# Reshaping a helical minibinder against a TfoX/Sxy family protein

A phenylalanine in a target loop, contacted by two binder helices, was the landmark of this site on a bacterial TfoX/Sxy family protein. None of the binders was made or assayed, and all structures and binding effects were computed.

Target sequence: MPPDPTLVIRLREACLPHGAVEKSMFGGLAFMVRGHMACGILGRDLMARVGPPAAAAALGRPGVRPMDFTGRPLAGYLYVGPAGTRTDRMLADWVRACVSFVGSLPPRTTGSPRRRAPGKKSGTAGVKAAKSGSRRSPRG

Starting binder, 67 residues: SALRRALYKLMGKYAEKGIMGKEFRREFREIARQFGVADRARSLYRSAKEFASYLFPDVEIDDDDDD

The two are predicted to dock like this:
Amino acid sequence: MPPDPTLVIRLREACLPHGAVEKSMFGGLAFMVRGHMACGILGRDLMARVGPPAAAAALGRPGVRPMDFTGRPLAGYLYVGPAGTRTDRMLADWVRACVSFVGSLPPRTTGSPRRRAPGKKSGTAGVKAAKSGSRRSPRG
Amino acid sequence: SALRRALYKLMGKYAEKGIMGKEFRREFREIARQFGVADRARSLYRSAKEFASYLFPDVEIDDDDDD
């Protein structure tokens, strides 16, 4: 099920001031802040990472449910259905809560997605560092 | 859909085990075959690993997709 295109546009706008990095994901969209997923979309629902105390306190609000699509609730994560994101102000409030929570976490230095085997055969010469980070790509 | 539900449950099973490796990949491919989408299994698998890496940062995820 593709993410709801209207919610995608609204969430992108709400996340823009926070410098979130948008990533595609299986059946949805995620917005990353400081290496953590802050929020995203699955179907018509906002996925919101607000942390365990805030998630528990938010149960009972319109459209709020535990995020349990894998069969078990994920601590600190919520689904927020359309009733909870009806206005742009409501959506912006959720985004602010998500960004505030992940912004209080230590930056991730382990557990980041990484490869056990380097599958890339090109690009290793562009090792990073600002002095060489703008190398033109191998092709257009 | 029944396919997506099966794949999400598989992700949860292996997230609970703490590792998404060869066994996860094998079962993922098997589900894709059972639903007649074996030709898309590799791209679906790659997408599922990326999503899992965002949701389950403490789970070890094998980056090898030789299936």

Binder Leu7 and Tyr8 from helix 1, with Leu44 and Ser47 from helix 3, gathered around that landmark, target Phe26. Binder Phe51, Tyr54, Leu55 and Phe56 covered a nonpolar target surface rich in methionine, while binder Glu16 and Asp63 paired with target Arg72 and Arg115, respectively.

Every replacement was in the binder. Each variant was compared with the reference, meaning the best design up to that point.

## 1. Positions 54 and 63

Tyr54→Trp/Asp63→Ala left predicted binding about the same, so the starting design remained the reference. On helix 3, the larger ring kept target Met32 and Met37 and also reached Lys23 and Met25. In the binder's tail, alanine gave up the salt bridge to target Arg115 and the contact with Arg114. Gain and loss may have cancelled.

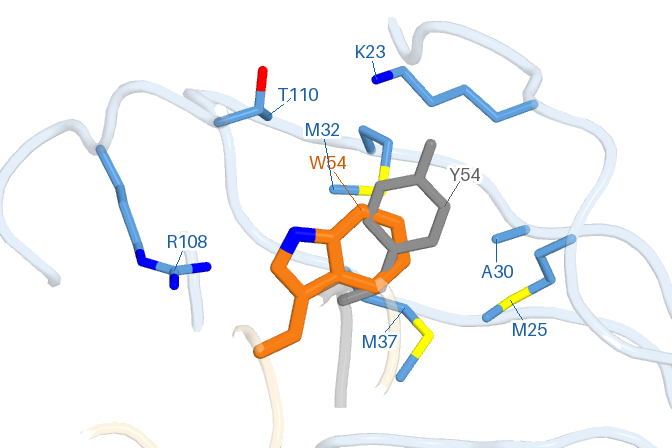
Tyr54→Trp near target Lys23, Met25, Met32 and Met37, with the old side chain gray, the new one orange and target residues blue. The close-ups each come from a single predicted structure, whose polar contacts are dashed; the text goes by what most predictions agree on, which may be fewer bonds.

## 2. Positions 57 and 63

With Pro57→Ala/Asp63→Glu, predicted binding was essentially unchanged, and neither replacement was kept. Loop position 57 had no lasting target contact as either proline or alanine. Glu63 preserved the negative charge and still touched target Arg115, but no longer formed the salt bridge.

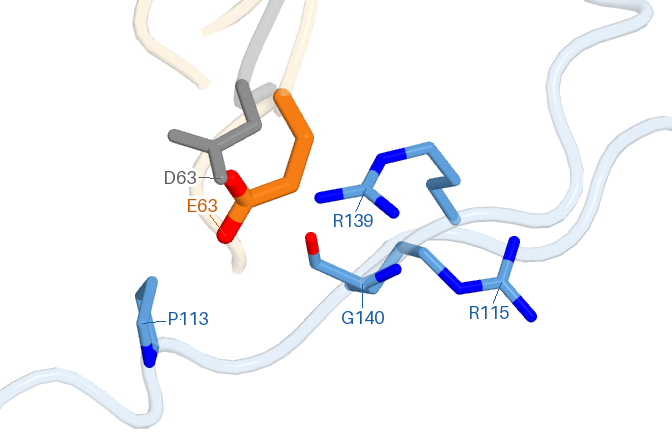
Asp63→Glu near target Pro113 and Arg115, with the old binder overlaid on the new pose.

## 3. Positions 8 and 57

Tyr8→Leu/Pro57→Asp made no clear difference to predicted binding, and the reference stood. Leucine stayed against target Phe26 and Phe69 but lost Leu42, which binder Arg4 picked up as the binder shifted. Asp57 formed a salt bridge with target Arg108, possibly offsetting the loss of the tyrosine ring.

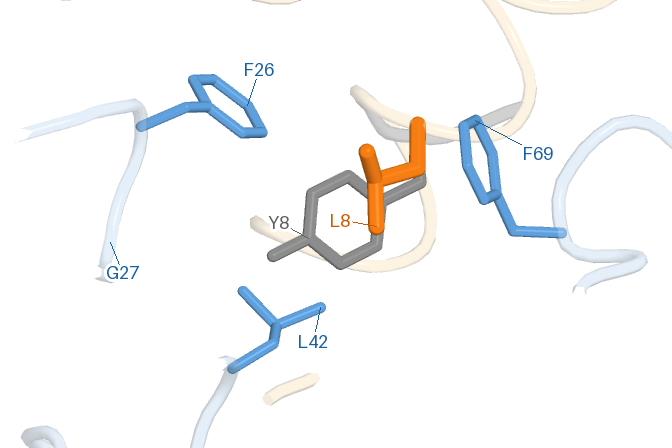
Tyr8→Leu among target Phe26, Leu42 and Phe69.

## 4. Positions 9 and 51

Lys9→Tyr/Phe51→Ser made predicted binding much stronger, and this variant became the reference. On helix 1, tyrosine rested against target Thr70, which lysine had only grazed. On helix 3, serine kept the contact with target Met25 and added a hydrogen bond to the Phe26 backbone.

The binder also moved, bringing its Arg4 onto target Leu42 and its Leu55 onto target Met25. Trading a bulky ring for a small hydroxyl-bearing side chain plausibly let the helix seat better, although the two replacements were not tried separately.

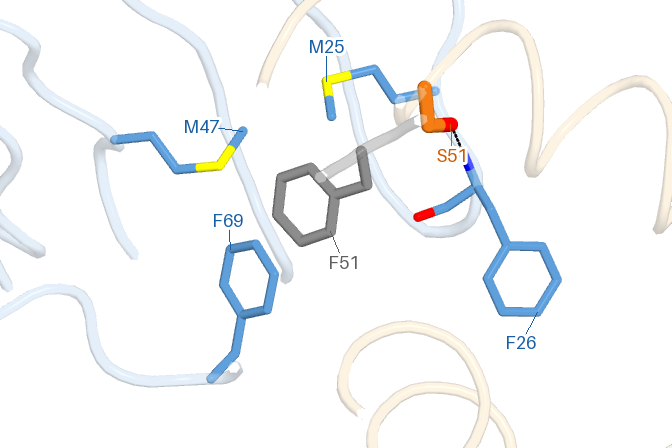
Phe51→Ser beside target Met25, Phe26 and Phe69.

## 5. Positions 47 and 56

After Ser47→Ala/Phe56→Ile, predicted binding was much weaker, and the variant was dropped. Position 47 made only glancing contact either way. Just past helix 3, Phe56 had spanned target Phe69 and Leu74, whereas the shorter, branched isoleucine reached only Phe69. Binder Tyr9 also left target Thr70, and binder Pro57 left target Arg108, suggesting a wider disturbance.

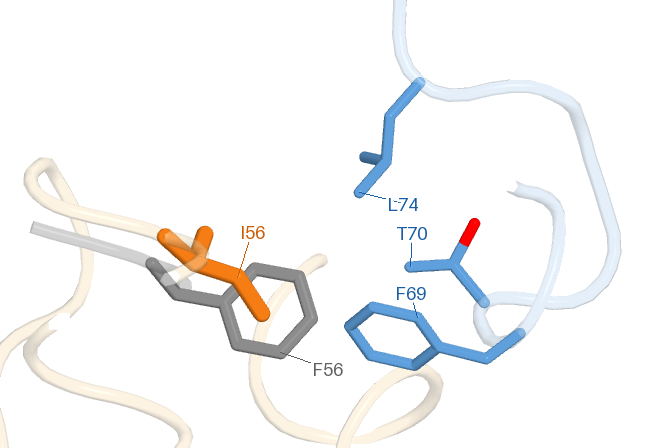
Phe56→Ile with target Phe69, Thr70 and Leu74.

## 6. Positions 8 and 23

Tyr8→Val/Glu23→Trp gave far weaker predicted binding and was set aside. In this reference, Tyr8 touched target Met25, Phe26, Leu42 and Phe69 and hydrogen-bonded to the Phe26 backbone. Valine retained only the phenylalanine contacts. Position 23, on helix 2, engaged the target in neither form, making the lost tyrosine the likelier cause.

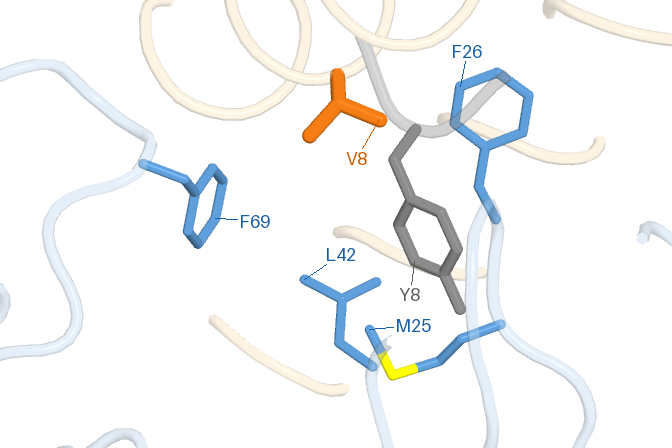
Tyr8→Val among target Met25, Phe26, Leu42 and Phe69.

## 7. Positions 8 and 17

For Tyr8→Phe/Lys17→Gln, predicted binding was much weaker, and the reference was retained. Phenylalanine still met target Phe26, Leu42 and Phe69, but lost Met25 and, lacking a hydroxyl, the backbone hydrogen bond. Position 17 on helix 1 had no persistent target contact. The hydroxyl therefore seemed important in the arrangement reached in variant 4. Leucine had been tolerated in variant 3, but there was then no such bond to lose.

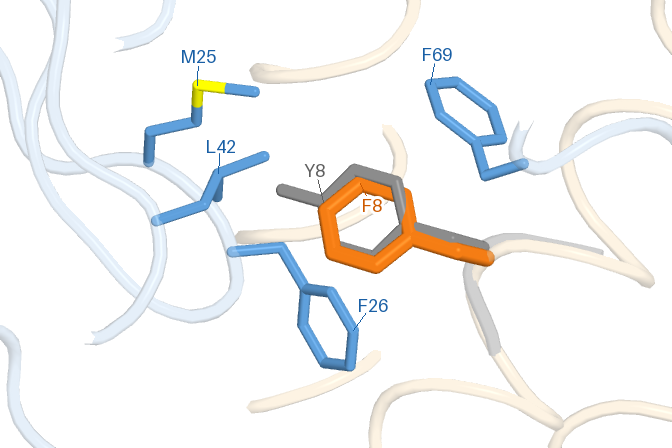
Tyr8→Phe near target Met25, Phe26, Leu42 and Phe69, with the old binder superimposed on the new pose.

## 8. Positions 4 and 8

Arg4→Tyr/Tyr8→Met weakened predicted binding and was not adopted. On helix 1, Tyr4 lay against target Phe26 and Gly27 instead of Phe26 and Leu42. Met8 kept target Phe26 and Phe69 but lost Met25, Leu42 and the hydrogen bond. New contacts from binder Phe28 and Ala48 to target Phe26 may have softened the loss.

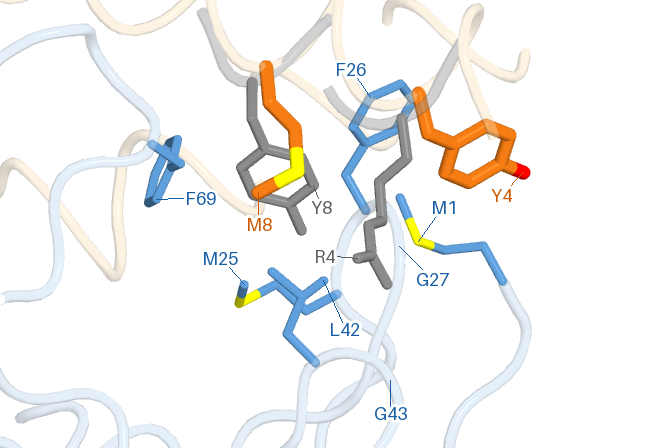
Arg4→Tyr/Tyr8→Met around target Phe26, Gly27, Leu42 and Phe69.

## 9. Positions 4 and 44

With Arg4→Leu/Leu44→Arg, predicted binding was weaker, so the reference stayed. Leu4 still touched target Phe26 and Leu42, and Arg44 still touched target Phe26, so the contacts did not explain the result. Placing a charged group in the nonpolar cluster around that ring was one possible cost.

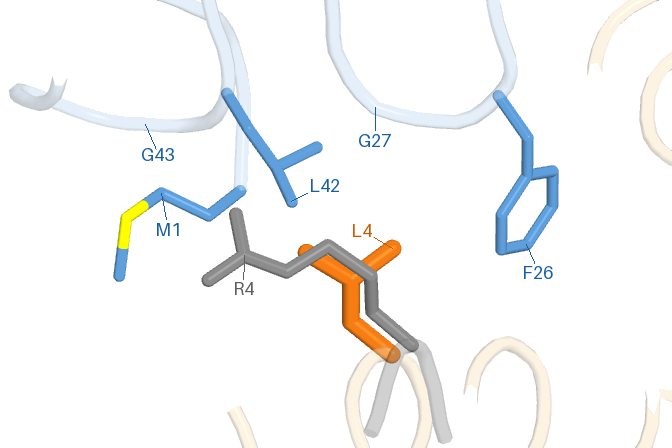
Arg4→Leu near target Phe26, Gly27 and Leu42.

## 10. Positions 47 and 57

Ser47→Leu/Pro57→Glu strengthened predicted binding, and both replacements were carried forward. Where serine had only brushed the target, leucine filled out against Ser24, Met25 and Phe26. Glu57 preserved proline's contact and backbone hydrogen bond with target Arg108, adding a hydrogen bond to target His36 and a salt bridge to target Arg49. Better nonpolar burial and an acid facing a basic patch could both have contributed.

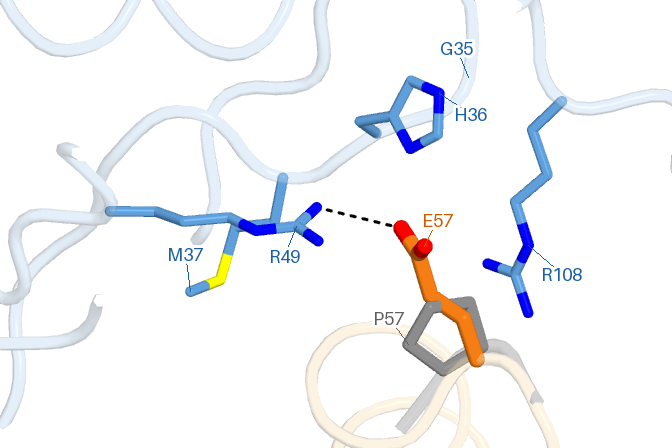
Pro57→Glu beside target His36, Arg49 and Arg108.

## 11. Positions 12 and 50

Gly12→Asp/Glu50→Gln produced stronger predicted binding and became the new reference. Glycine on helix 1 had scarcely reached target Thr70. Aspartate lay against target Phe69 and Thr70, hydrogen-bonded to Thr70 and formed a salt bridge with Arg72.

On helix 3, Gln50 gained a hydrogen bond to the target Ser24 backbone, perhaps because an amide can donate one where a carboxylate cannot. Binder Leu55 also reached target Tyr77, and binder Glu57 gained a salt bridge to target Arg108. Neither replacement could be credited alone.

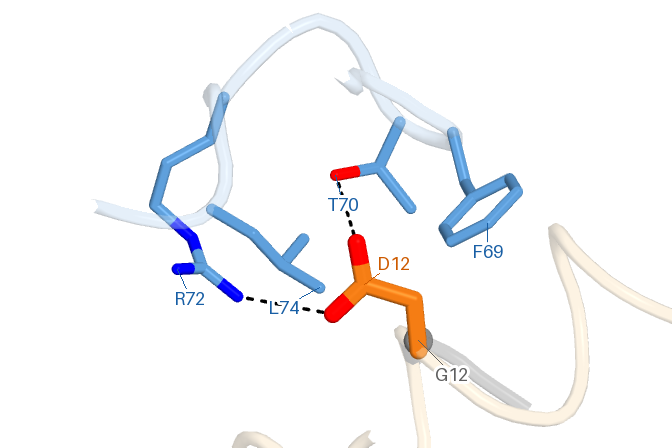
Gly12→Asp near target Phe69, Thr70 and Arg72, with the old binder overlaid on the new pose.

## 12. Positions 44 and 51

Leu44→Met/Ser51→Met left predicted binding far weaker and was discarded. Met44 maintained the contact with target Phe26. Met51 touched target Met25, Phe26 and Phe69 but forfeited serine's backbone hydrogen bond. As the binder shifted, its Leu3, Arg4 and Tyr8 lost target Phe26, Leu42 and Met25, respectively. Bulk at position 51 may have pushed helix 1 out of place.

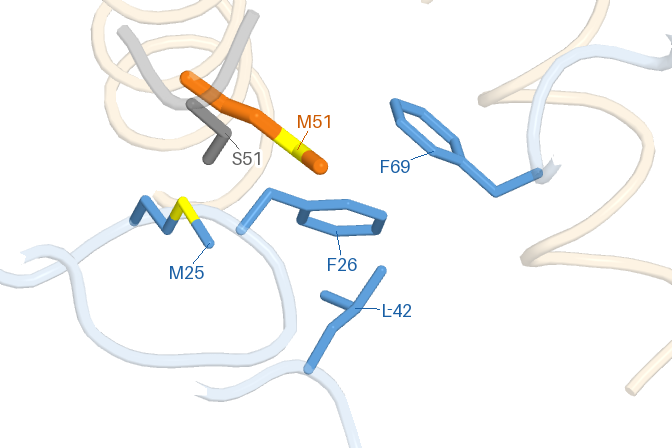
Ser51→Met among target Met25, Phe26, Leu42 and Phe69.

## 13. Positions 4 and 47

Under Arg4→Phe/Leu47→Met, predicted binding became much weaker, and the reference held. Like tyrosine earlier, Phe4 met target Phe26 and Gly27 but missed Leu42, this time also touching target Met1. Met47 had the same partners as leucine. Binder Asp12 and Phe56 both lost target Phe69, so part of the cost may have arisen away from the replaced residues.

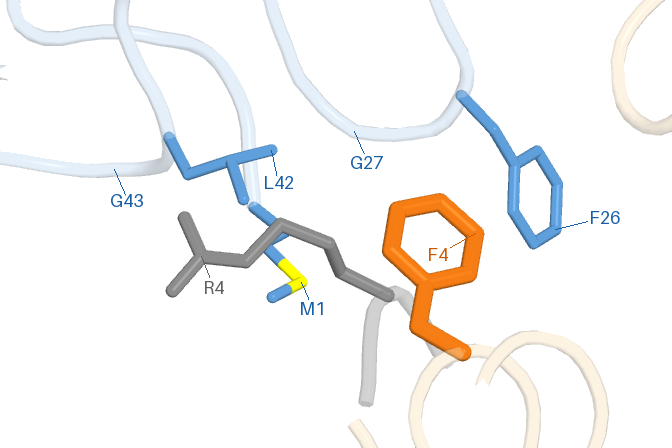
Arg4→Phe with target Met1, Phe26, Gly27 and Leu42.

## 14. Positions 30 and 44

Glu30→Arg/Leu44→Met sharply weakened predicted binding and was not kept. Position 30 on helix 2 had no stable target contact before or after. Met44 only skimmed target Phe26, binder Tyr8 lost target Met25, and binder Glu16 lost its salt bridge to target Arg72. Since Met44 had held its contact in variant 12, an indirect effect of the charge reversal was also possible.

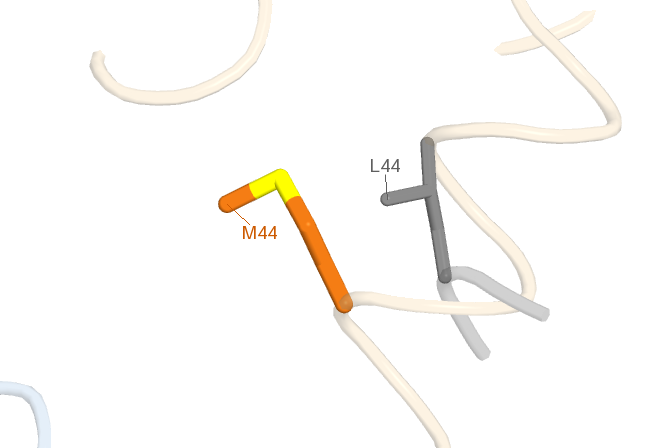
Leu44→Met, with the old binder superimposed on the new pose and no target residue near enough to draw.

## 15. Positions 51 and 56

With Ser51→Met/Phe56→Met, predicted binding was far weaker, leaving the reference in place. Met51 touched target Met25 and Phe69 without the hydrogen bond to Phe26, and the same helix 1 contacts disappeared as in variant 12. Met56 lost target Leu74 and only grazed Phe69 and Thr70. Either replacement could have been costly.

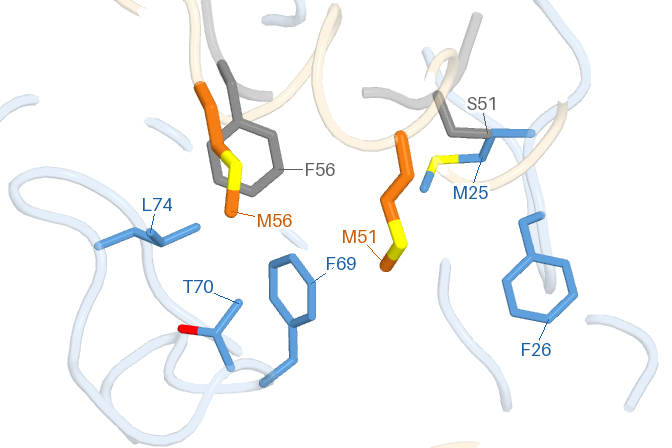
Ser51→Met/Phe56→Met near target Met25, Phe26, Phe69 and Leu74.

## 16. Positions 39 and 56

Asp39→Pro/Phe56→Met resulted in much weaker predicted binding and was rejected. Met56 again missed target Leu74 and hardly reached Phe69, while binder Tyr8 lost target Met25 and Leu42. This supported a role for the aromatic ring at position 56. However, proline could have strained the binder's loop at position 39, despite making no lasting target contact.

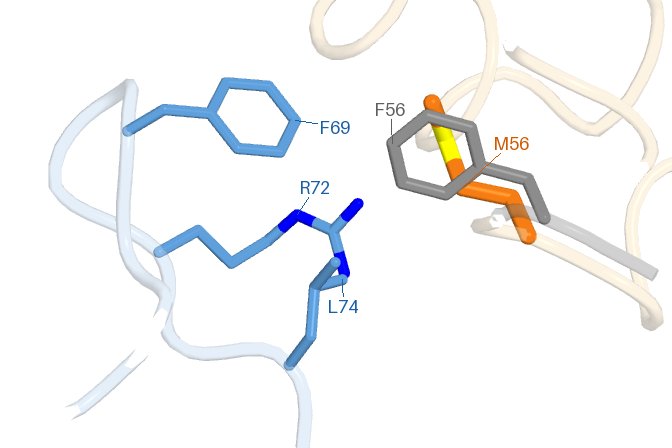
Phe56→Met beside target Phe69, Arg72 and Leu74.

## The resulting design and the target's preferences

Variant 11 was the best overall, carrying Lys9→Tyr/Gly12→Asp/Ser47→Leu/Glu50→Gln/Phe51→Ser/Pro57→Glu. Its predicted binding was much stronger than that of the starting binder, and its interface was modelled with confidence.

Final binder: SALRRALYYLMDKYAEKGIMGKEFRREFREIARQFGVADRARSLYRLAKQSASYLFEDVEIDDDDDD

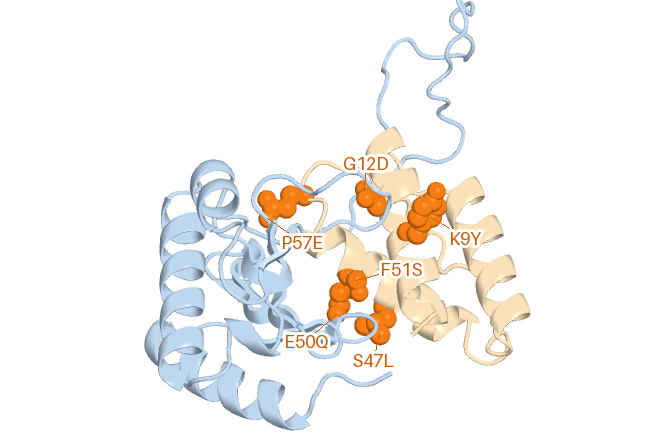
The final complex, with the target pale blue, the binder pale orange and side chains that differ from the start as orange spheres.

The predictions favored enclosing target Phe26 with binder Leu3, Arg4, Leu7, Leu44 and Leu47, while a tyrosine at position 8 and a small serine at 51 hydrogen-bonded to its backbone. On the adjoining nonpolar surface, they favored large hydrophobic side chains: binder Tyr54 and Leu55 over target Met25 and Met37, and binder Phe56 across target Phe69 and Leu74.

Around this core, the preferred design paired acids with target arginines, placing binder Asp12 and Glu16 at Arg72, and binder Glu57 at Arg49 and Arg108. Binder Tyr9 covered target Thr70, and the amide of binder Gln50 met the target Ser24 backbone. The tail's salt bridge from Asp63 appeared less important.

The predictions argued against removing the Tyr8 hydroxyl once its hydrogen bond had formed, adding bulk at position 51, or giving up the ring at 56. Variants with aromatics at position 4, or with methionine or arginine at 44, also fared worse. Because replacements always came in pairs, each single-position preference remained an inference.